Fitting an antibody to a Streptomyces ArsR family regulator

This site poses a mixed chemical problem. Exposed valines and aromatic rings lie among arginines and a lysine, on a surface built from helices, strands and loops. A binder has to cover the greasy patches without leaving charges or backbone groups buried and unpartnered. The target is an ArsR family transcriptional regulator from an unclassified Streptomyces, possibly just one domain of it, and the binder is an antibody Fv.

Target sequence: MALLIGTGRARIMRALEMPKTTTAVAQSLGLAKSTVSQHLVVLTSAGIVWRQRLGGRVFYQLDHSGFALLEQLGD

Starting design: VH: EVQLQQSGPELVKPGASVKVSCKASGYTSDEDFVYWVKQSHGKSLEWIGYIVPLVSSGSYNQKFKGKATLTVDKSSSTAFMHLNSLTSEDSAVYYCARDVEYDDYVDEYWGQGTSVTVSS VL: DIVLTQSPASLAVSLGQRATISCKASQSLRLLGGSALNWYQQKPGQPPKLLIYAASTRASAIPARFSGSGSGTDFTLNIHPVQEEDAATYYCQQNYKRPVTFGGGTKLEIK

Modelled complex:
Amino acid sequence: MALLIGTGRARIMRALEMPKTTTAVAQSLGLAKSTVSQHLVVLTSAGIVWRQRLGGRVFYQLDHSGFALLEQLGD
Amino acid sequence: EVQLQQSGPELVKPGASVKVSCKASGYTSDEDFVYWVKQSHGKSLEWIGYIVPLVSSGSYNQKFKGKATLTVDKSSSTAFMHLNSLTSEDSAVYYCARDVEYDDYVDEYWGQGTSVTVSS
Amino acid sequence: DIVLTQSPASLAVSLGQRATISCKASQSLRLLGGSALNWYQQKPGQPPKLLIYAASTRASAIPARFSGSGSGTDFTLNIHPVQEEDAATYYCQQNYKRPVTFGGGTKLEIK
């Protein structure tokens, strides 16, 4: 599964079991914001993550299909 | 300071196609989400879908799959919506909107709308 | 698709009075820190303008006379005191689940 979506995107999916901003994901994984942002665009476009405006900021969270996919990936 | 300028009104015959443009000026990013919305006269708004320049792809409302095709030209900061096989039900004002992120904040910008009228 | 039902379809309110607009969702819109329900204002010949997001948070530069409340499935937009420039059509919108959907709209007129 990591080979199908990439290891970087799989790590981001695990970080998004709770809603986070791009900055929070980047800090939690030790990744550049630009790298995280590009992965979030891909995951959102694929319907794995949804993007919500909250408090003037954008938060990302796994969609239902994203949780299902993450369960199949394992640890 | 971001402005979205849409192409002018279209009067077309049934069966034709139309391509609506949405050009951004000011600070923008290839990671911005560009949304398209339909509003038929006297009716509510319908979400068509979005496109993201970075990946030149996006997501569609299933109702508009096959009817609308969203594309983007990154070099000109212009998004396009192509509507095919037009019928009178496609007559509407079409809006583009753009979410422009700065850090974790976002501002929402709208184009002025493009009227498409399909008549015989 | 999530259906948003607005009521009333239209209302006329005297200057300075309260306008109350309801939006009911066909399923819960609850998320972290609020519900994924936005309110838009649209004046004739203009694009929609975001008023309220996350059910109750005013967008930038929106006057305090606009307030949103509710959670889950039942939401309310209040305008008090109503001013002449508030004559418009108001839409609720959910971005909880694709496709994004809008309510049918509520036209506010000033008596």
């Amino acid at each position: 599964m990591a080979l199908l979506i990439g290891t970087g995107r799989a790590r981001i999916m695990r970080a998004l079991e709770m809603p986070k901003t791009t900055t929070a994901v980047a800090q939690s994984l030790g990744l550049a914001k630009s790298t995280v942002s590009q992965h979030l665009v891909v995951l959102t476009s694929a319907g794995i993550v949804w993007r919500q405006r909250l408090g003037g900021r954008v938060f990302y969270q796994l969609d239902h299909s994203g949780f299902a996919l993450l369960e199949q990936l394992g640890d | 300071e971001v402005q979205l300028q849409q192409s002018g009104p279209e009067l077309v015959k049934p069966g034709a196609s139309v391509k609506v443009s949405c050009k951004a000026s000011g600070y923008t990013s290839d990671e911005d989400f560009v949304y398209w919305v339909k509003q038929s006269h006297g009716k509510s708004l319908e979400w068509i879908g979005y496109i993201v320049p970075l990946v030149s792809s996006g997501s569609y409302n299933q109702k508009f799959k096959g009817k609308a095709t969203l594309t983007v030209d990154k070099s000109s900061s212009t998004a396009f919506m192509h509507l095919n096989s037009l019928t009178s039900e496609d007559s509407a004002v079409y809006y583009c909107a753009r979410d422009v992120e700065y850090d974790d904040y976002v501002d929402e910008y709208w184009g002025q709308g493009t009227s498409v009228t399909v008549s015989s | 698709d999530i259906v948003l039902t607005q009521s009333p379809a239209s209302l006329a309110v005297s200057l300075g009075q309260r306008a109350t607009i309801s939006c009911k969702a066909s399923q819960s819109l609850r998320l972290l820190g609020g519900s994924a329900l936005n309110w838009y204002q649209q004046k004739p010949g203009q694009p929609p303008k975001l008023l309220i997001y996350a059910a109750s948070t005013r967008a930038s530069a929106i006057p305090a006379r606009f307030s949103g409340s509710g959670s889950g499935t039942d939401f309310t937009l209040n305008i008090h005191p109503v001013q002449e420039e508030d004559a418009a059509t108001y839409y609720c919108q959910q971005n909880y689940k694709r496709p994004v959907t809008f309510g049918g709209g509520t036209k506010l007129e000033i008596k």

Every structure here is computed, and the effect of each swap is inferred from those models rather than measured. Each candidate is compared with the baseline, the best design so far. Binder residues are marked VH or VL, and unmarked residues belong to the target. Numbering runs sequentially along each chain, without an antibody scheme.

Problem: VL L31, in CDR-L1, rests against Q52 on a target strand. Is L to I at position 31 harmful or helpful to the complex?

Solution: Neither; the prediction is roughly neutral, and the baseline stays. Isoleucine keeps Q52 and also reaches L54, but rearranging the same bulk apparently gains little.

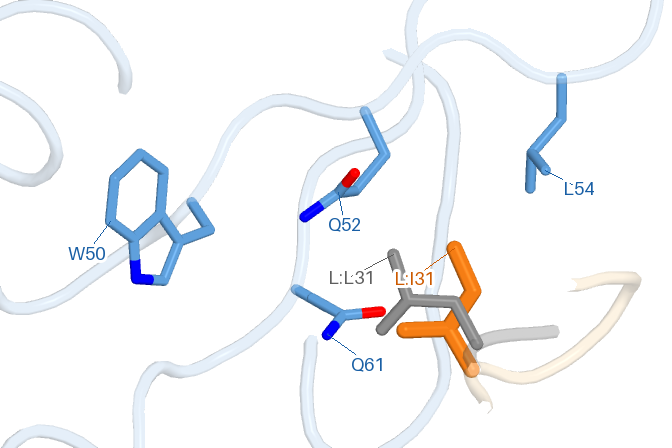
L to I at VL position 31, with the old side chain gray, the new one orange, and target W50, Q52, L54 and Q61 blue. Dashes in these pictures mark polar contacts in a single prediction; a bond that most other predictions lack is treated as absent in the text.

Problem: VL A36, also in CDR-L1, only grazes Q52. Does A to V at position 36 disrupt association with the target?

Solution: No, predicted association improves, and valine joins the baseline. It sits against Q52, probably filling space that alanine leaves open. VH V106 and VL N95 gain hydrogen bonds to the same strand, although VH D99 and VH E108 lose their salt bridges to R53.

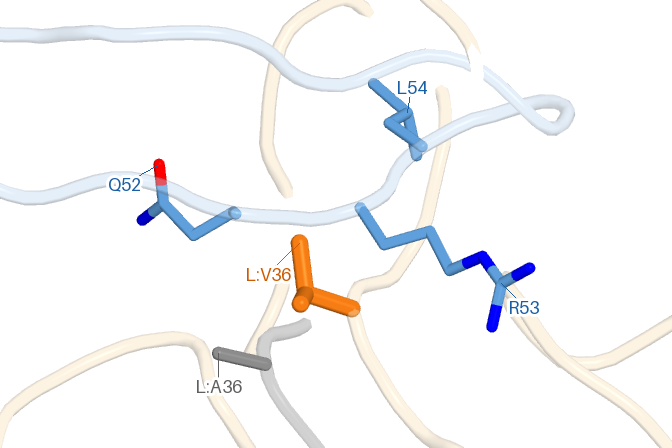
A to V at VL position 36, beside target Q52, R53 and L54.

Problem: VH L54 lies against Q38 and V41. VH D104, in CDR-H3, hydrogen bonds to T21, T23 and the V58 backbone, while VL N95 bonds to W50 and R51. Do L to D at VH position 54, D to T at VH position 104 and N to D at VL position 95 improve recognition?

Solution: No, predicted recognition is far worse. The model finds no reliable placement for this candidate, so its contacts cannot be read. Putting charge beside V41 or disturbing the threonine hydrogen bonds could be costly, but no single swap can be blamed.

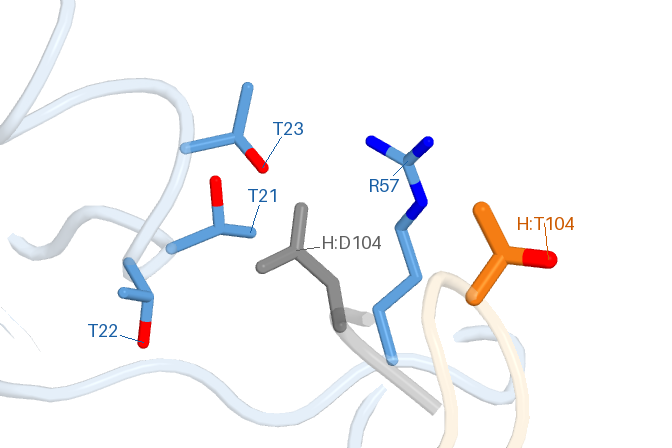
D to T at VH position 104, overlaid on the baseline's pose near target T21, T22, T23 and R57.

Problem: In the current baseline, VL L31 leans on L54. Is L to F at position 31 harmful or helpful?

Solution: Helpful, the model predicts, and the swap is kept. Phenylalanine reaches P19, Q52, F59 and Q61. A broad ring probably spans this patch in a way that neither leucine nor isoleucine can.

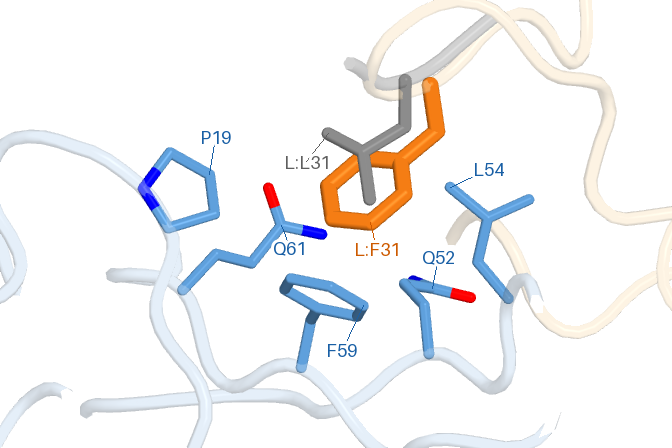
L to F at VL position 31, with target P19, Q52, L54, F59 and Q61.

Problem: VH E31, in CDR-H1, hydrogen bonds to S37 and touches Q38 and V41 on a helix. Does E to T at position 31 disrupt association?

Solution: No, predicted association is unaffected, and the baseline stands. Threonine loses the S37 bond but keeps the other contacts, suggesting that this bond is dispensable.

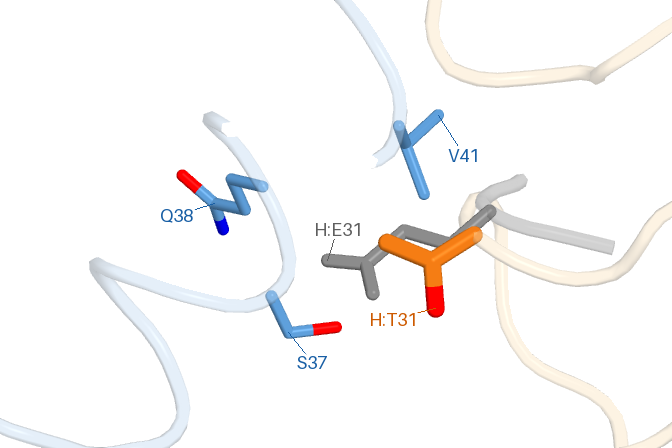
E to T at VH position 31, beside target S37, Q38 and V41.

Problem: VH E31 meets that helix, whereas VL S35 and VL R58 have no consistent target contact. Does E to T at VH position 31, with S to N at VL position 35 and R to L at VL position 58, improve recognition?

Solution: No, modelled recognition worsens. The threonine touches V41, the asparagine skims L54, and the leucine finds no partner, while VL V36 loses Q52. Since threonine alone is neutral, the VL swaps or the combination are the likely cause.

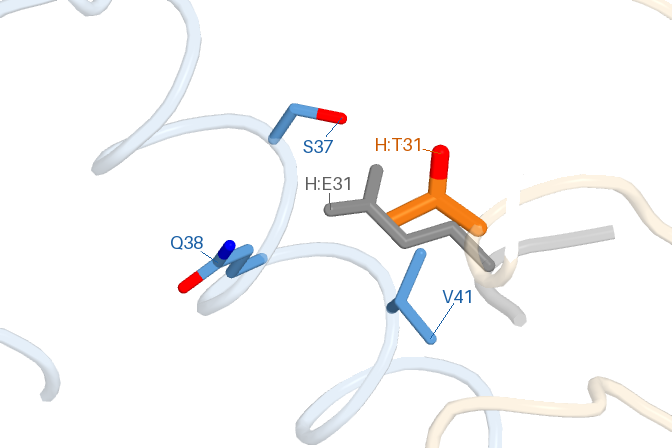
E to T at VH position 31 in this combination, with target S37, Q38 and V41.

Problem: VH V52, in CDR-H2, shares V41 with VH E31, and VL K97 makes no lasting contact. Is E to T at VH position 31, with V to I at VH position 52 and K to R at VL position 97, harmful or helpful?

Solution: Helpful in the prediction, and all three carry forward. Threonine meets Q38 and V41, isoleucine keeps V41, and arginine brushes W50. VH V55 now reaches V42. A closer fit along the helix may contribute, but threonine alone is neutral and the other swaps are not separated.

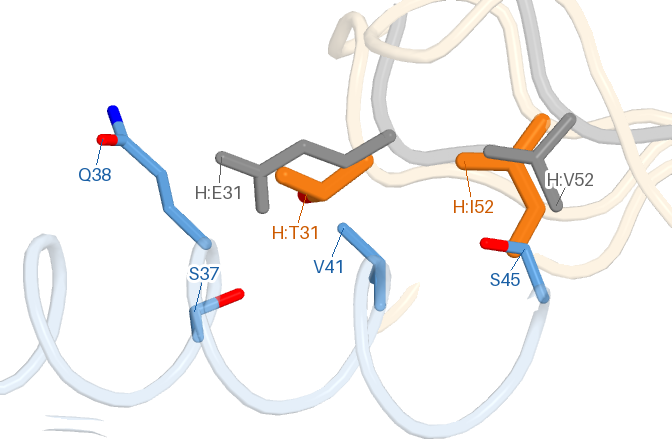
E to T at VH position 31 and V to I at VH position 52, with target S37, Q38, V41 and S45.

Problem: VH V55 sits against V42. Does V to P at position 55 disrupt association?

Solution: No, computed association is about the same, and valine stays. Proline only skims V41, V42 and S45, but VH I52 gains T44 and VH S57 bonds to S45, perhaps compensating.

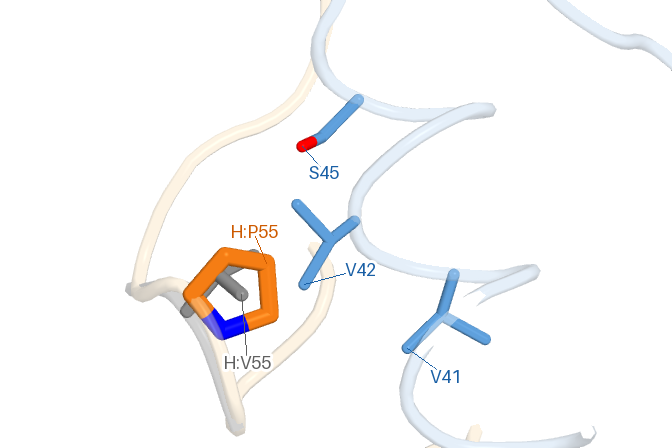
V to P at VH position 55, near target V41, V42 and S45.

Problem: VL G33, in CDR-L1, has no regular partner on the target. Does G to D at position 33 confer improved recognition?

Solution: No; predicted recognition is unaffected, so glycine remains. Aspartate just grazes L54 and forms no salt bridge, which probably leaves its charge facing water.

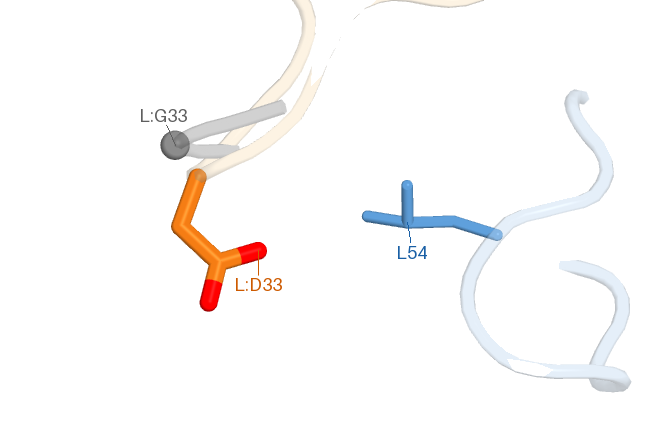
G to D at VL position 33, near target L54.

Problem: VL L32 nestles against P19 and F59. Is L to I at position 32 harmful or helpful?

Solution: Harmful, by prediction. Isoleucine retains P19 but loses F59. It is similarly greasy, but branches closer to the backbone, a shape that seems less able to reach the ring.

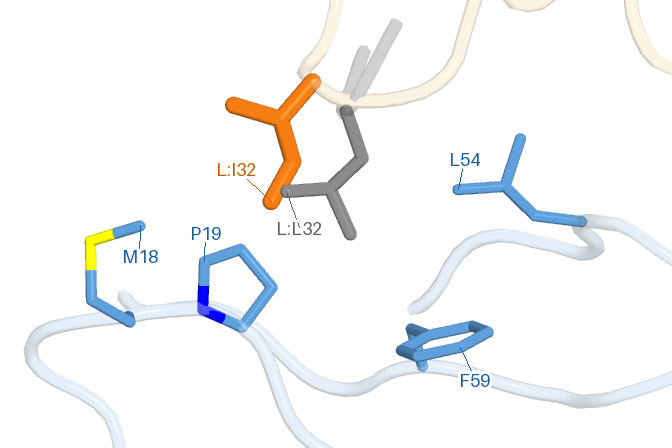
L to I at VL position 32, with target M18, P19, L54 and F59.

Problem: VH F33, in CDR-H1, lies against T44 and R51. Does F to Y at position 33 disrupt association?

Solution: No, modelled association is unaffected, and the baseline is kept. Tyrosine preserves those contacts, touches W50 and hydrogen bonds to T44. The new bond may merely repay the cost of taking a hydroxyl out of water.

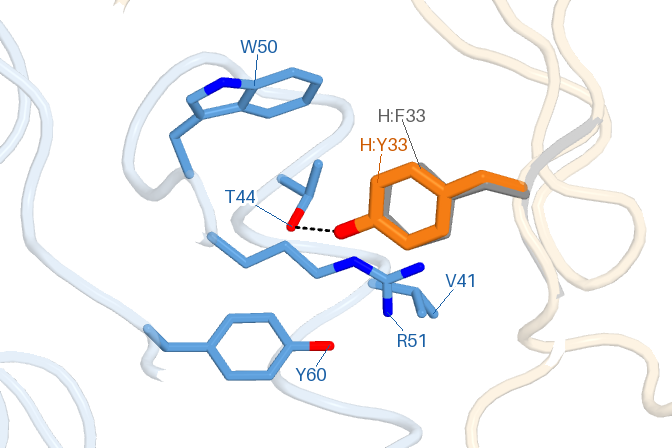
F to Y at VH position 33, with target V41, T44, W50, R51 and Y60.

Problem: VL Y96, in CDR-L3, hydrogen bonds to Q52 through its backbone. Does Y to M at position 96 improve recognition?

Solution: No; recognition is predicted to stay level, and tyrosine remains. Methionine makes the same bond, as expected for a contact that does not use the side chain.

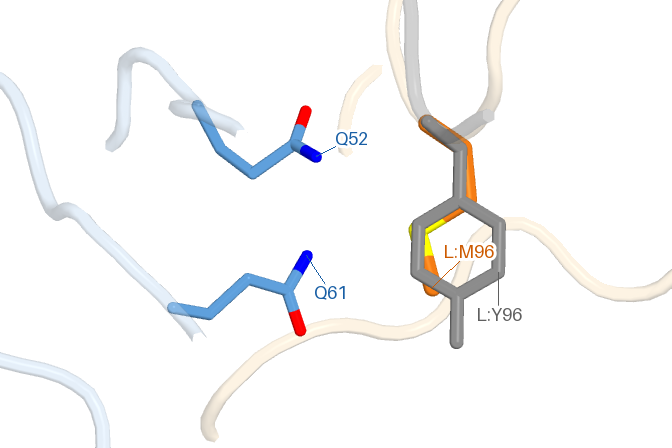
Y to M at VL position 96, near target Q52 and Q61.

Problem: VH G58 lightly touches S45, and VL L32 covers P19 and F59. Are G to S at VH position 58 and L to P at VL position 32 together harmful or helpful?

Solution: Harmful, and the predicted loss is large. Serine holds no contact, proline only brushes P19 and L54, and VL F31 also loses F59. This echoes the isoleucine result at VL position 32, though replacing a flexible glycine could hurt as well.

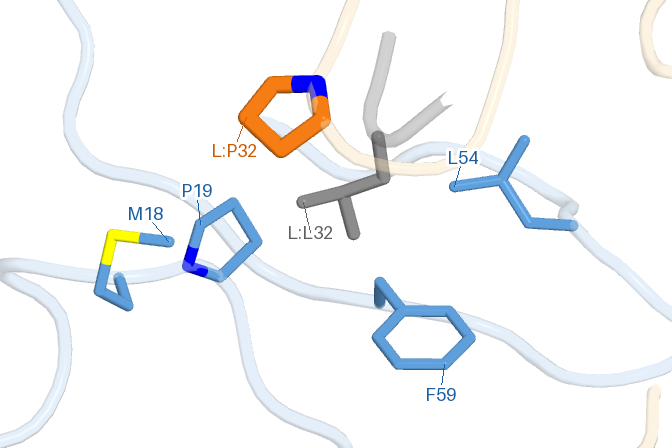
L to P at VL position 32, with target M18, P19, L54 and F59.

Problem: In CDR-H2, VH Y50 bonds to the T44 backbone and leans on W50, while VH V55 meets V42. Do Y to L at position 50 and V to I at position 55 disrupt association?

Solution: No, predicted association is promoted, and both enter the baseline. Leucine gives up the hydrogen bond but keeps W50, and isoleucine covers V41 and V42. VH I52 reaches T44, while VH S57 and VH G58 bond to S45. The loop appears to settle more snugly onto the helix.

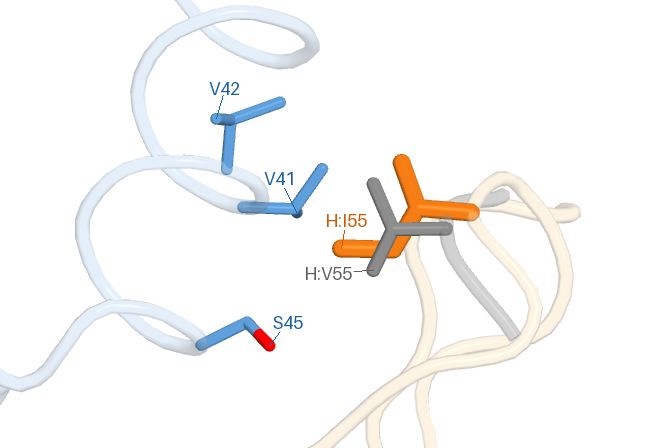
V to I at VH position 55, with target V41, V42 and S45.

Problem: VL R98, in CDR-L3, bonds to the T44 and V49 backbones, lies against W50 and forms a salt bridge with D63. VL S35 has no stable contact. Do S to N at position 35 and R to G at position 98 improve recognition?

Solution: No, predicted recognition falls sharply. Glycine scarcely reaches W50, asparagine skims L54, and VH L50 loses W50. Removing the arginine's network is the likeliest cause, but the asparagine also appears in an earlier losing candidate and may share the blame.

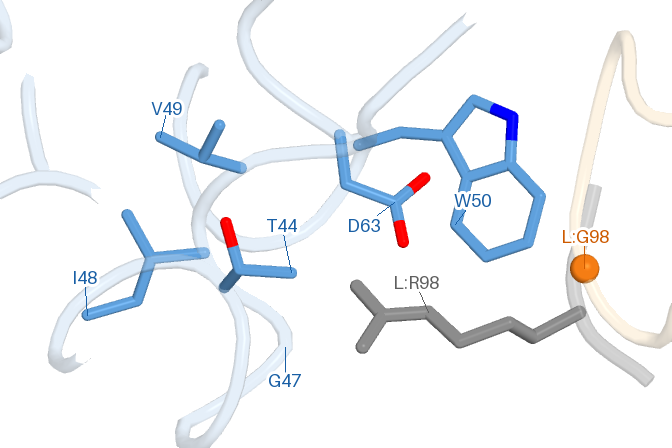
R to G at VL position 98, with target T44, G47, I48, V49, W50 and D63.

Problem: VH I55 covers V41 and V42. Is I to P at position 55 harmful or helpful?

Solution: Neither, in the model, so isoleucine stays. Proline touches both valines and S45, while VH S57 and VH G58 lose their bonds to S45. Gains elsewhere, including a bond from VH E101 to T22, may even out the trade.

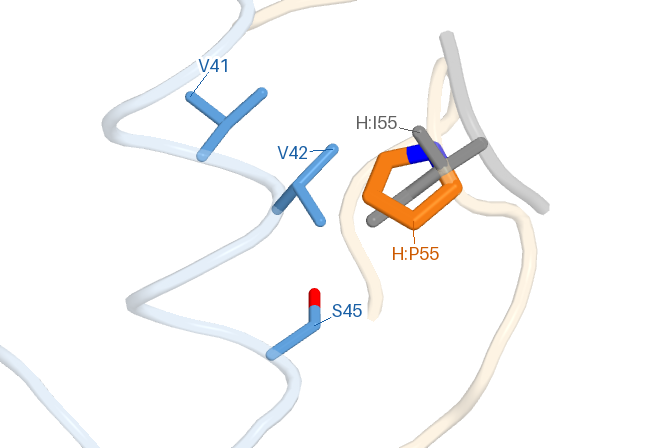
I to P at VH position 55, beside target V41, V42 and S45.

Problem: VH L50 rests on W50. Does L to Y at position 50, restoring the original residue, disrupt association?

Solution: Yes, predicted association weakens. Tyrosine keeps W50 and regains its bond to the T44 backbone, but VH I52 loses T44. This isolates a benefit from leucine in this setting. The smaller side chain may let the loop fit better, though contacts alone do not fully explain it.

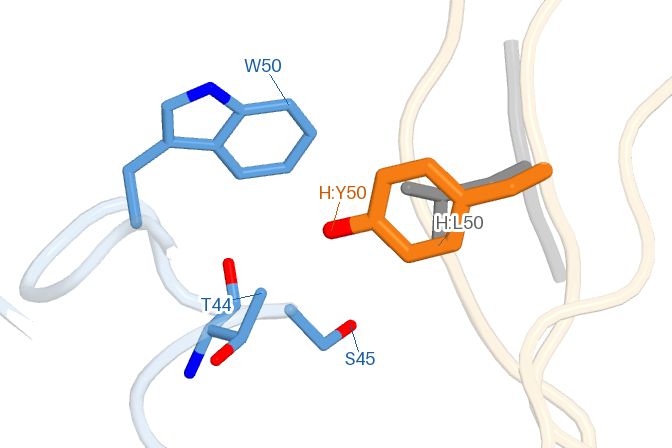
L to Y at VH position 50, with target T44, S45 and W50.

The best design is therefore the candidate that introduces VH L50 and VH I55. It also carries VH T31, VH I52, VL F31, VL V36 and VL R97. It is predicted to be far better than the start, with a confidently modelled interface.

Final design: VH: EVQLQQSGPELVKPGASVKVSCKASGYTSDTDFVYWVKQSHGKSLEWIGLIIPLISSGSYNQKFKGKATLTVDKSSSTAFMHLNSLTSEDSAVYYCARDVEYDDYVDEYWGQGTSVTVSS VL: DIVLTQSPASLAVSLGQRATISCKASQSLRFLGGSVLNWYQQKPGQPPKLLIYAASTRASAIPARFSGSGSGTDFTLNIHPVQEEDAATYYCQQNYRRPVTFGGGTKLEIK

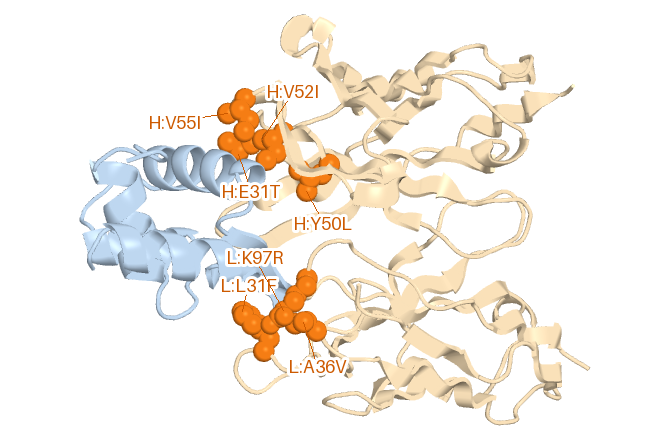
The whole final complex, with the target pale blue, the binder pale orange and side chains that differ from the start as orange spheres.

The predictions favor well-shaped hydrophobic side chains alongside a network of polar anchors. In CDR-L1, that means phenylalanine at VL position 31 and leucine at VL position 32 over P19 and F59, plus valine at VL position 36 against Q52. In CDR-H2, they favor leucine at VH position 50 against W50, and nonpolar residues at VH positions 52 and 55 along the helix, with proline tolerated at 55.

The modelled anchors include an acidic CDR-H3, where VH D99 and VH E101 pair with R51, VH D103 with K33, and VH D104 with the threonines from T21 to T23. VL N95 bonds along the strand, and VL R98 links backbone groups to D63. None is swapped alone, but candidates that replace VH D104 and VL N95, or VL R98, fare far worse. The predictions argue for keeping these anchors, for avoiding swaps that uncover F59, and against choosing a side chain only because it adds a hydrogen bond.